The starting design is a 119-residue nanobody that sits against a bacterial Trm112 family protein, mainly through its CDR2 and CDR3 loops. Every structure and binding effect described here is a model's prediction, and none is an experimental finding.

Target sequence: MGNQAPISEDLLNILRCPVGVHDKTKGDDPGRLRLVNNLWLVCDDSGYKYPIRDGIPVLLPEEGQKWKDVPESELPSVLPPESN

Starting nanobody: QWQLVESGGGLVQAGGSLRLSCTASGFTIIDKLLGWYRQTAGNEREWVAFISEYGRTAYADSVKGRFTISRDNAKNTVYLQMNSLKPEDTAVYYCAAYDLYGERGTEYWGQGTPVTVSS

Folding the sequences together gives this model.
Amino acid sequence: MGNQAPISEDLLNILRCPVGVHDKTKGDDPGRLRLVNNLWLVCDDSGYKYPIRDGIPVLLPEEGQKWKDVPESELPSVLPPESN
Amino acid sequence: QWQLVESGGGLVQAGGSLRLSCTASGFTIIDKLLGWYRQTAGNEREWVAFISEYGRTAYADSVKGRFTISRDNAKNTVYLQMNSLKPEDTAVYYCAAYDLYGERGTEYWGQGTPVTVSS
Repeated sequence: MGNQAPISEDLLNILRCPVGVHDKTKGDDPGRLRLVNNLWLVCDDSGYKYPIRDGIPVLLPEEGQKWKDVPESELPSVLPPESN
Repeated sequence: QWQLVESGGGLVQAGGSLRLSCTASGFTIIDKLLGWYRQTAGNEREWVAFISEYGRTAYADSVKGRFTISRDNAKNTVYLQMNSLKPEDTAVYYCAAYDLYGERGTEYWGQGTPVTVSS
């Protein structure tokens, strides 16, 4: 997995938000992720957003919560430094 | 110390079947995204199949309908059932595991098992 290519549609279709996947109020298949700007995975069920770093999704709940209240249109176009 | 060990490769005639196994030690696969890749000499590794920790699967177009990935978390093992094999499936097959739920993504790779499909 390199930093030049986004994740594939096939991989995107099987990944799930670690928070949203448990929300039974959101239907039969909660926690689906959308690819935004080739940098972000956005879960509409939880509001969590996760960066893709060097082609590897960072599906850490703490990272997703950090961006929950940031509107999708305001997500950075350059990834911020990794959290310590 | 972690390890992924593939087995089940070999020589098979076109139209035949093989079942590859990959067993992890030193970590558990239950919370991992698992995959199979293959590589021919002089080329980059080609993705073959994924299975998520929730059991969802995806396949490369070249193998859809012929290959099936599965996992047995109790045996810490991922499988690739390869049916209707073609000479173009000849490659070294690698299993991989991905921890996507930590602070950094972690990739675990096996050593590979060769598969040769004769015409």

Residues are numbered sequentially along each chain, not by an antibody scheme. The binder's Leu33 in CDR1, Trp47 in the framework, and Phe50 and Ala58 in CDR2 gather around a target helix bearing Asp10, Leu11 and Ile14. Binder Tyr54 and Arg56 both meet target Arg16. CDR3 lies along the target loop holding Ile56, Leu59 and Leu60, where binder Leu100 makes a backbone-to-backbone hydrogen bond with target Leu59. Each candidate carries changes to the binder and is compared with its parent, the best design so far.

The first candidate has phenylalanine in place of Leu33 and tryptophan in place of Gly102 in CDR3, and is predicted to bind far worse. Leu33 rests on target Leu11, while Gly102 grazes target Val58 and Leu60. With both enlarged, the model cannot place the nanobody reliably. Crowding at either site could be responsible, and the parent stays.

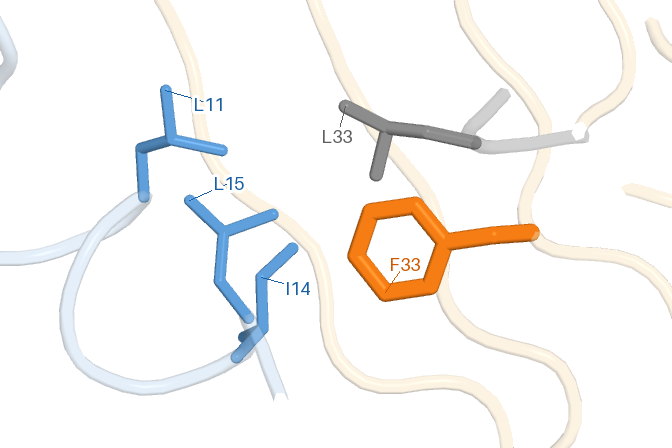
Phenylalanine in place of Leu33, with the old side chain gray, the new one orange, and target Leu11, Ile14 and Leu15 blue. Dashes in these pictures mark polar contacts in a single prediction; the text counts only contacts that most of the models share.

Histidine in place of Tyr101, in CDR3, is predicted to bind far better. Tyrosine lies against target Pro18 and Leu59, whereas histidine hydrogen-bonds to the backbone of that leucine. The smaller ring probably suits this spot because it brings a polar nitrogen to the target's main chain, beside the bond from binder Leu100. This candidate becomes the parent.

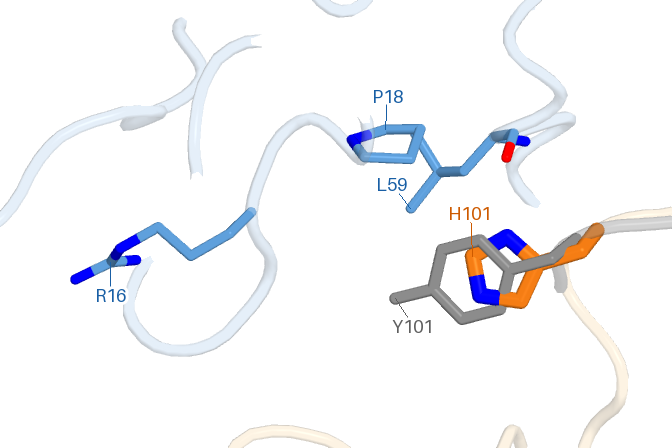
Histidine in place of Tyr101, with target Arg16, Pro18 and Leu59.

Glutamate in place of Tyr54, together with valine in place of Gly102, leaves predicted binding about the same. Position 54 gives up its packing on target Arg16 and Val21, and valine only brushes target Val58 and Leu60, as glycine did. Elsewhere, binder Glu103 gains a hydrogen bond to the backbone of target Ser83, and binder Arg104 a salt bridge with target Asp54. Gains and losses may cancel, and neither change is kept.

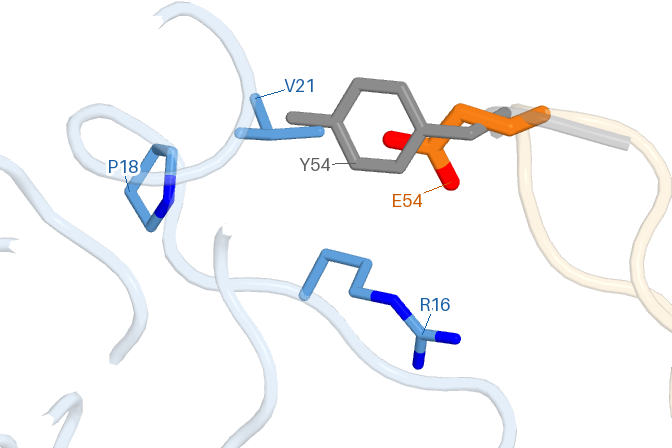
Glutamate in place of Tyr54, with target Arg16, Pro18 and Val21.

Alanine in place of Gly105, in CDR3, is disfavored by the calculation. The added methyl group turns a glancing contact with target Ile56 into real packing, so the contacts do not explain the loss. Perhaps this version of the loop benefits from glycine's flexibility. The parent stands.

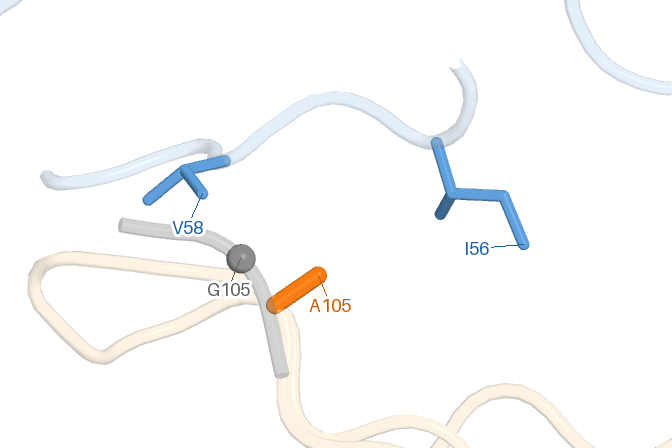
Alanine in place of Gly105, with target Ile56 and Val58.

With glutamate in place of Tyr54 and tyrosine in place of Ala58, the nanobody is predicted to bind far more weakly. In the parent, Tyr54 meets target Arg16 and Val21, and Ala58 sits against target Asp10; the candidate has no dependable docking arrangement and is dropped. Since the glutamate was tolerated in another pairing, suspicion falls on the large ring at 58, which may not fit against the helix.

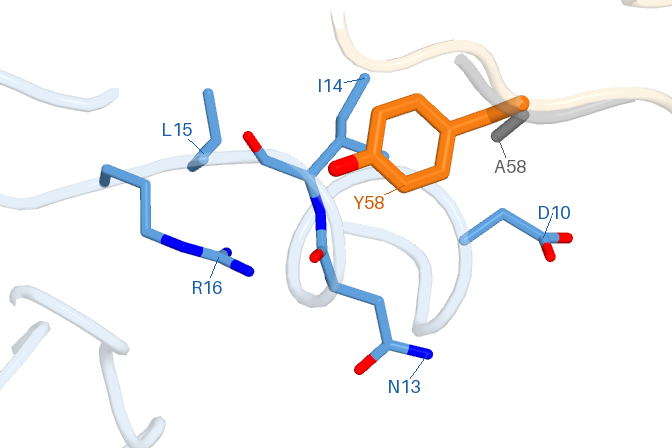
Tyrosine in place of Ala58, laid onto the parent's pose, with target Asp10, Asn13, Ile14, Leu15 and Arg16.

Valine in place of Leu33 and methionine in place of Phe50 are together predicted to diminish binding sharply. Both original side chains cover target Leu11, and Phe50 also reaches target Ile14. The candidate's placement is uncertain. Shortening one side chain and exchanging a flat ring for a flexible chain plausibly loosens this hydrophobic cluster, and the originals stay.

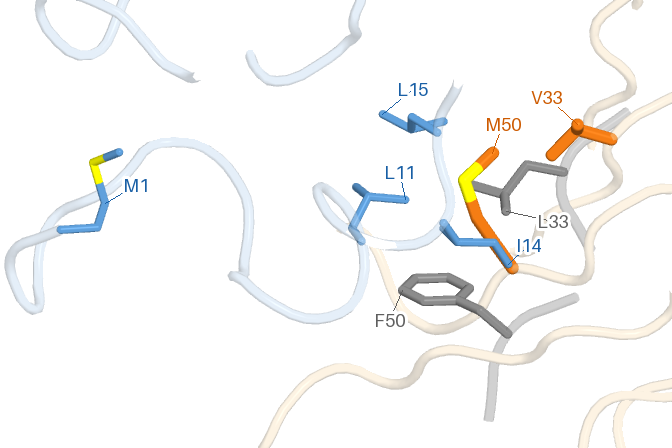
Methionine in place of Phe50 and valine in place of Leu33, with target Met1, Leu11, Ile14 and Leu15.

For tyrosine in place of Arg56, in CDR2, the predicted effect is about neutral. Arginine lies on target Ile14 and Arg16 and forms a salt bridge with target Asp29, at the price of bringing two positive charges close. Tyrosine keeps the packing, and both touches and hydrogen-bonds to Asp29. Relief from repulsion may offset the lost salt bridge. The parent keeps Arg56.

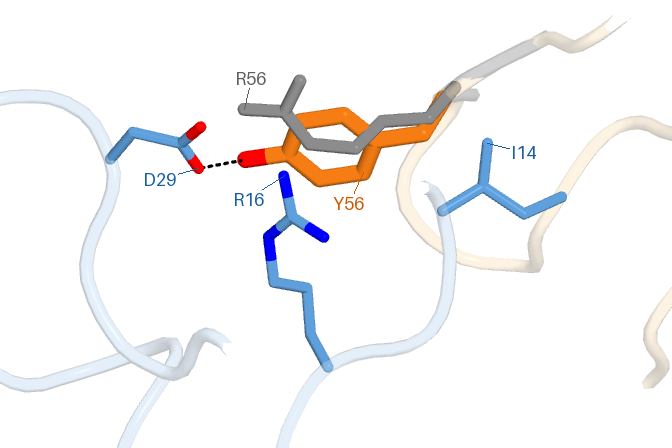
Tyrosine in place of Arg56, with target Ile14, Arg16 and Asp29.

A candidate with serine in place of Arg104, in CDR3, is predicted to bind worse. Arginine reaches target Glu82, while serine finds no lasting partner. Length and positive charge both seem useful near this acidic residue, and Arg104 remains.

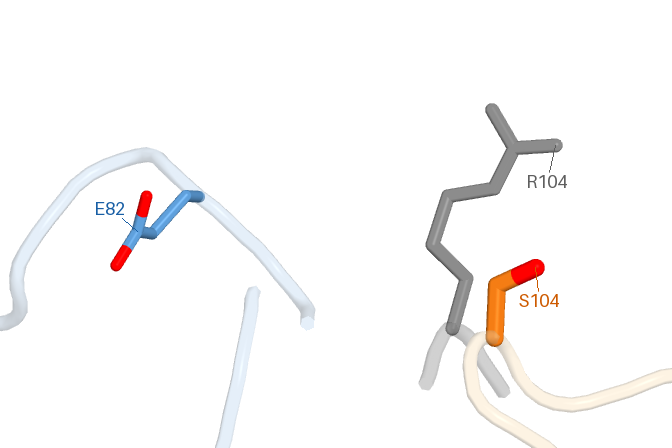
Serine in place of Arg104, with target Glu82.

Phenylalanine in place of Tyr98 and arginine in place of Glu103, both in CDR3, are predicted to boost binding. Either ring at 98 rests on target Met1. Position 103 moves from touching target Ser83 to lying against target Leu60 and hydrogen-bonding to the backbone of target Asn84. Arginine offers a long stem for the leucine and a charge suited to an acidic target, though its share of the gain is not isolated. Both changes carry forward.

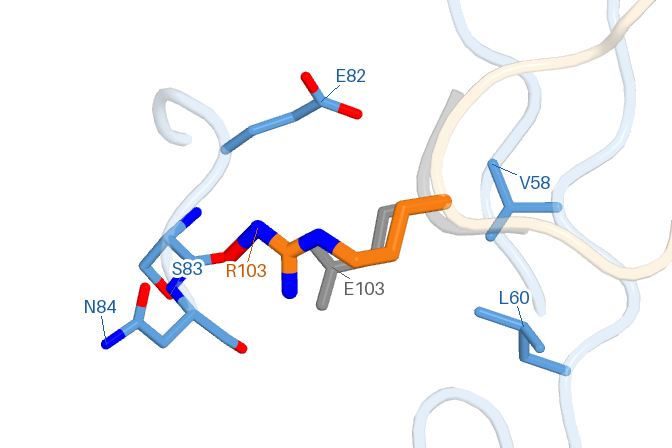
Arginine in place of Glu103, with target Val58, Leu60, Glu82, Ser83 and Asn84.

Phenylalanine in place of Gly102, combined with asparagine in place of Arg104, is strongly disfavored by the calculation. The ring adds bulk yet still only skims target Val58 and Leu60. Asparagine loses arginine's packing and salt bridge with target Glu82, leaving faint contact with that residue and target Ile56. The lost charge pair echoes the serine result, although the ring may also contribute. Neither change is adopted.

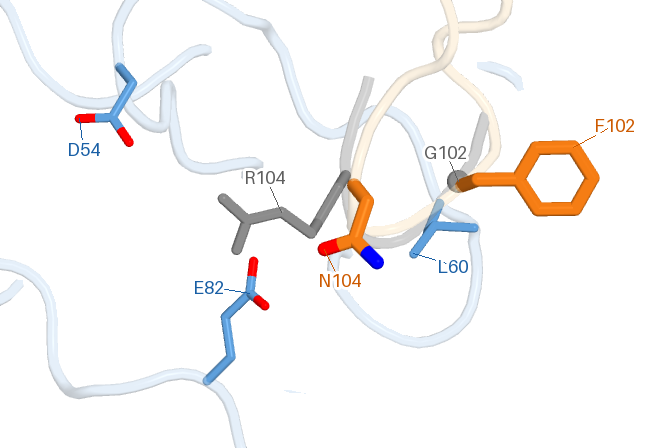
Asparagine in place of Arg104 and phenylalanine in place of Gly102, with target Asp54, Leu60 and Glu82.

The next candidate has leucine in place of Tyr54, serine in place of Gly102, and arginine in place of both Thr106 and Glu107 in CDR3. It is predicted to bind more tightly. Leu54 keeps target Arg16 but lets go of Val21, Ser102 remains marginal, and Arg106 just reaches target Ile56. Arg107 settles onto that isoleucine, which glutamate only grazed, and hydrogen-bonds to the backbone of target Asp54. Binder Leu100 also picks up target Leu15, while binder Arg104 loses its hold on target Glu82, so that salt bridge appears dispensable here. Charge reversal at 107 is an attractive explanation, but the credit belongs to the whole set, which passes to the new parent.

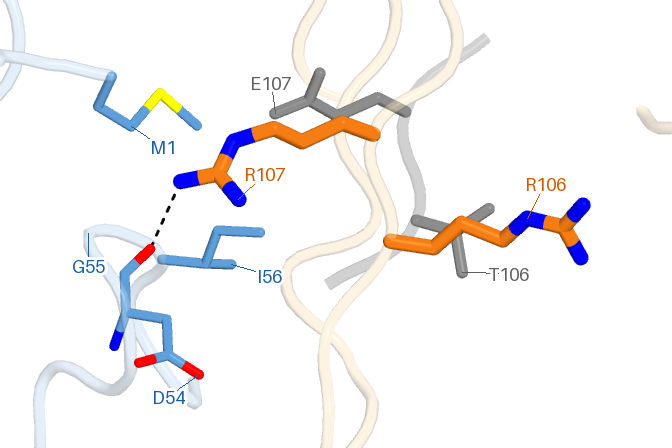
Arginine in place of both Glu107 and Thr106, with target Met1, Asp54, Gly55 and Ile56.

Proline in place of Ala58, tyrosine in place of His101, and glutamate in place of both Arg103 and Arg107 have a strongly negative predicted effect. No reliable complex emerges. In the parent, these positions respectively meet target Asp10, the Leu59 backbone, Glu82 through a salt bridge, and Asp54 and Ile56. Returning negative charges to an acidic surface and removing the histidine probably both hurt, and proline may distort CDR2. The parent is retained.

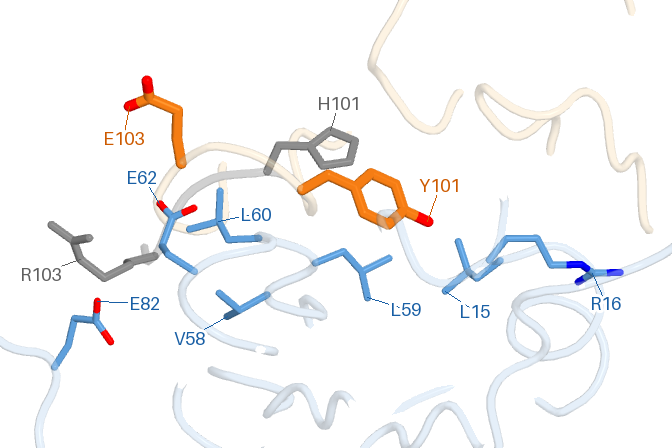
Glutamate in place of Arg103 and tyrosine in place of His101, laid onto the parent's pose, with target Leu15, Arg16, Val58, Leu59, Leu60, Glu62 and Glu82.

Alanine in place of both Lys32, in CDR1, and Gly105 is favored by the calculation. Position 32 has no stable contact before or after, and Ala105 now lies against target Arg53. Binder Phe98, Leu100 and His101 gain packing on target Ile56, Pro57 and Leu60 respectively, while binder Phe50 loses target Ile14 and Leu100 loses target Leu15. Alanine at 105 was disfavored alone in an earlier parent, so either the altered CDR3 accommodates it differently or the change at 32 supplies the benefit. Both alanines are kept.

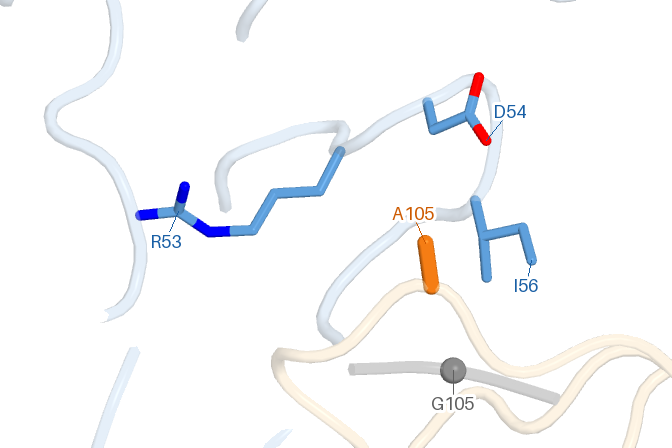
Alanine in place of Gly105, with target Arg53, Asp54 and Ile56.

Tryptophan in place of Leu54 is predicted to bind far worse. The large ring leaves target Arg16 for Val21 and His22. Other contacts shift too: despite some gains, binder Ala58 loses target Ile14 and binder His101 loses target Leu60. Tyrosine was accommodated here, so the still larger indole may be nudging the interface out of position, though the contacts alone do not explain so large a drop. Leu54 stays.

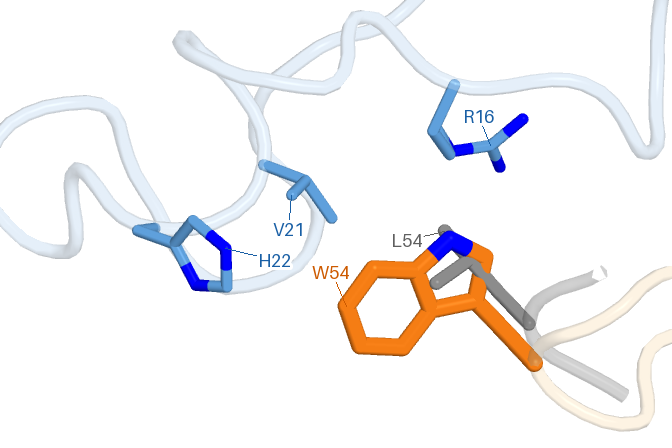
Tryptophan in place of Leu54, with target Arg16, Val21 and His22.

Methionine in place of Ser52, in CDR2, and isoleucine in place of Ser102 are predicted to diminish binding greatly. Ser52 fits against target Ile14 and Ser102 lightly touches target Val58, but the candidate cannot be positioned with confidence and is set aside. Because valine was tolerated at 102 earlier, crowding by methionine is a reasonable guess, without clearing isoleucine.

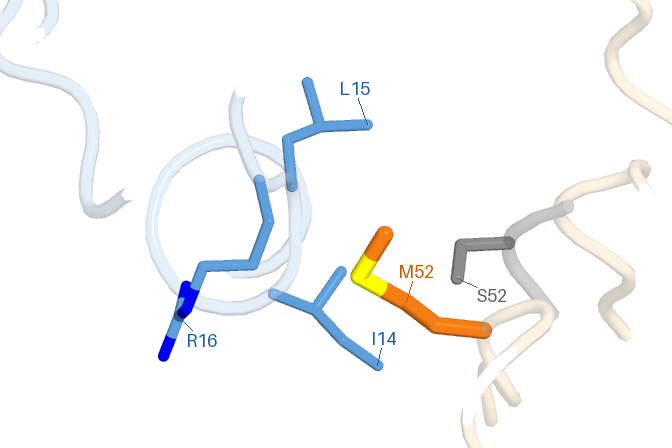
Methionine in place of Ser52, with target Ile14, Leu15 and Arg16.

Another candidate has methionine in place of Leu33, isoleucine in place of Thr57 in CDR2, and tyrosine in place of both Arg106 and Arg107. It is predicted to bind much more weakly, and it docks differently. Position 33 moves from target Leu11 to Leu15 and Arg16, while 57 still hardly meets target Ile14. The tyrosines cover target Ile56, Val58 and Leu60, but Arg107's salt bridge and hydrogen bond with target Asp54 disappear. The new packing apparently cannot repay what is lost, and the parent stands.

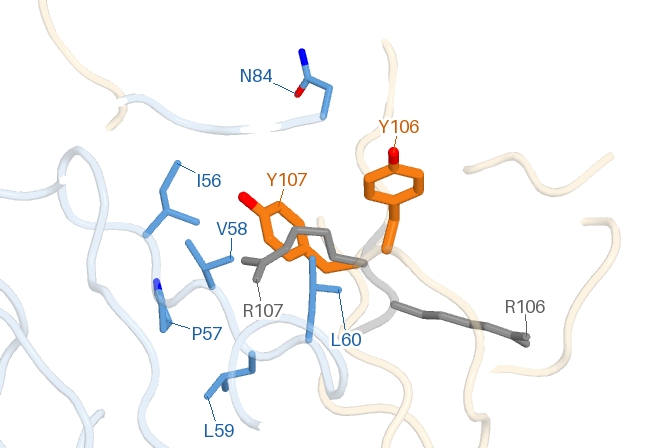
Tyrosine in place of both Arg107 and Arg106, with the parent laid onto the candidate's pose beside target Ile56, Pro57, Val58, Leu59, Leu60 and Asn84.

For threonine in place of Leu100, the predicted effect is negative. Threonine preserves the backbone hydrogen bond and packing with target Leu59 but no longer reaches target Pro57. A shorter, more polar side chain probably fills this hydrophobic site less well, so leucine is retained.

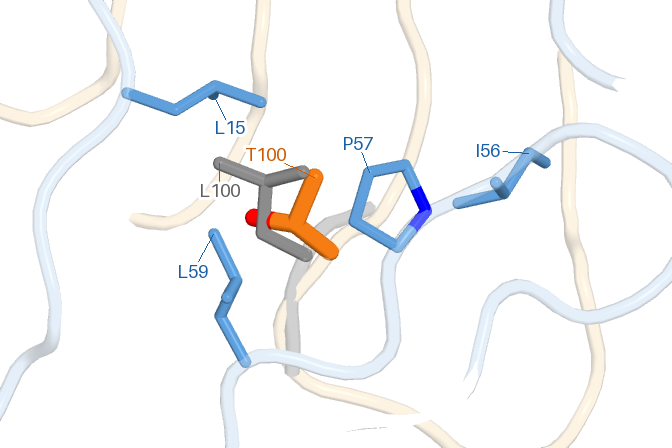
Threonine in place of Leu100, with target Leu15, Ile56, Pro57 and Leu59.

The best design overall is therefore the parent that acquired the two alanines. It differs from the start by Ala32, Leu54, Phe98, His101, Ser102, Arg103, Ala105, Arg106 and Arg107. It is predicted to bind far better than the starting design, with a confidently modelled interface.

Final nanobody: QWQLVESGGGLVQAGGSLRLSCTASGFTIIDALLGWYRQTAGNEREWVAFISELGRTAYADSVKGRFTISRDNAKNTVYLQMNSLKPEDTAVYYCAAFDLHSRRARRYWGQGTPVTVSS

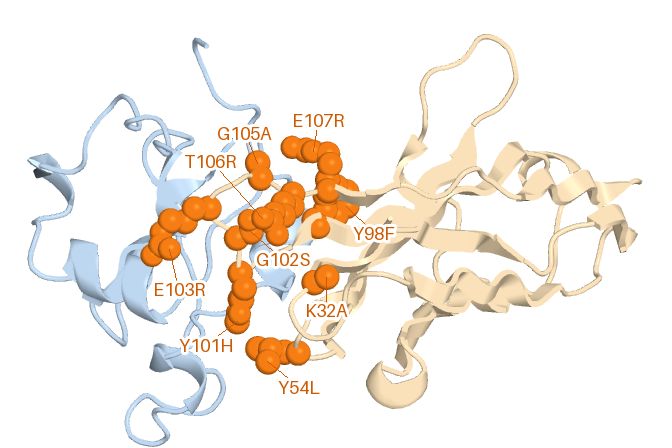
The whole final complex, with the target pale blue, the binder pale orange, and side chains that differ from the start as orange spheres.

The predictions favor a binder that holds two regions of this target. Against the helix bearing target Leu11 and Ile14, they favor hydrophobic Leu33, Trp47 and Phe50 beside small Ser52 and Ala58. Every candidate that alters 33, 50, 52 or 58 fares far worse, although always with other changes present. Nearby, binder position 56 accepts arginine or tyrosine, and 54 accepts several side chains but not tryptophan.

Along the target loop from Arg53 to Leu60, the predictions favor leucine at binder position 100 and histidine over tyrosine at 101. The histidine is the clearest single gain, first hydrogen-bonding to the backbone of target Leu59 and in the final model resting on Leu60. They also favor a positively charged CDR3, with Arg104 retained, Arg103 finally pairing with target Glu63, and Arg107 with target Asp54. What they suggest avoiding is extra bulk against the helix, large rings at 102, threonine at 100, and acidic side chains at 103 and 107.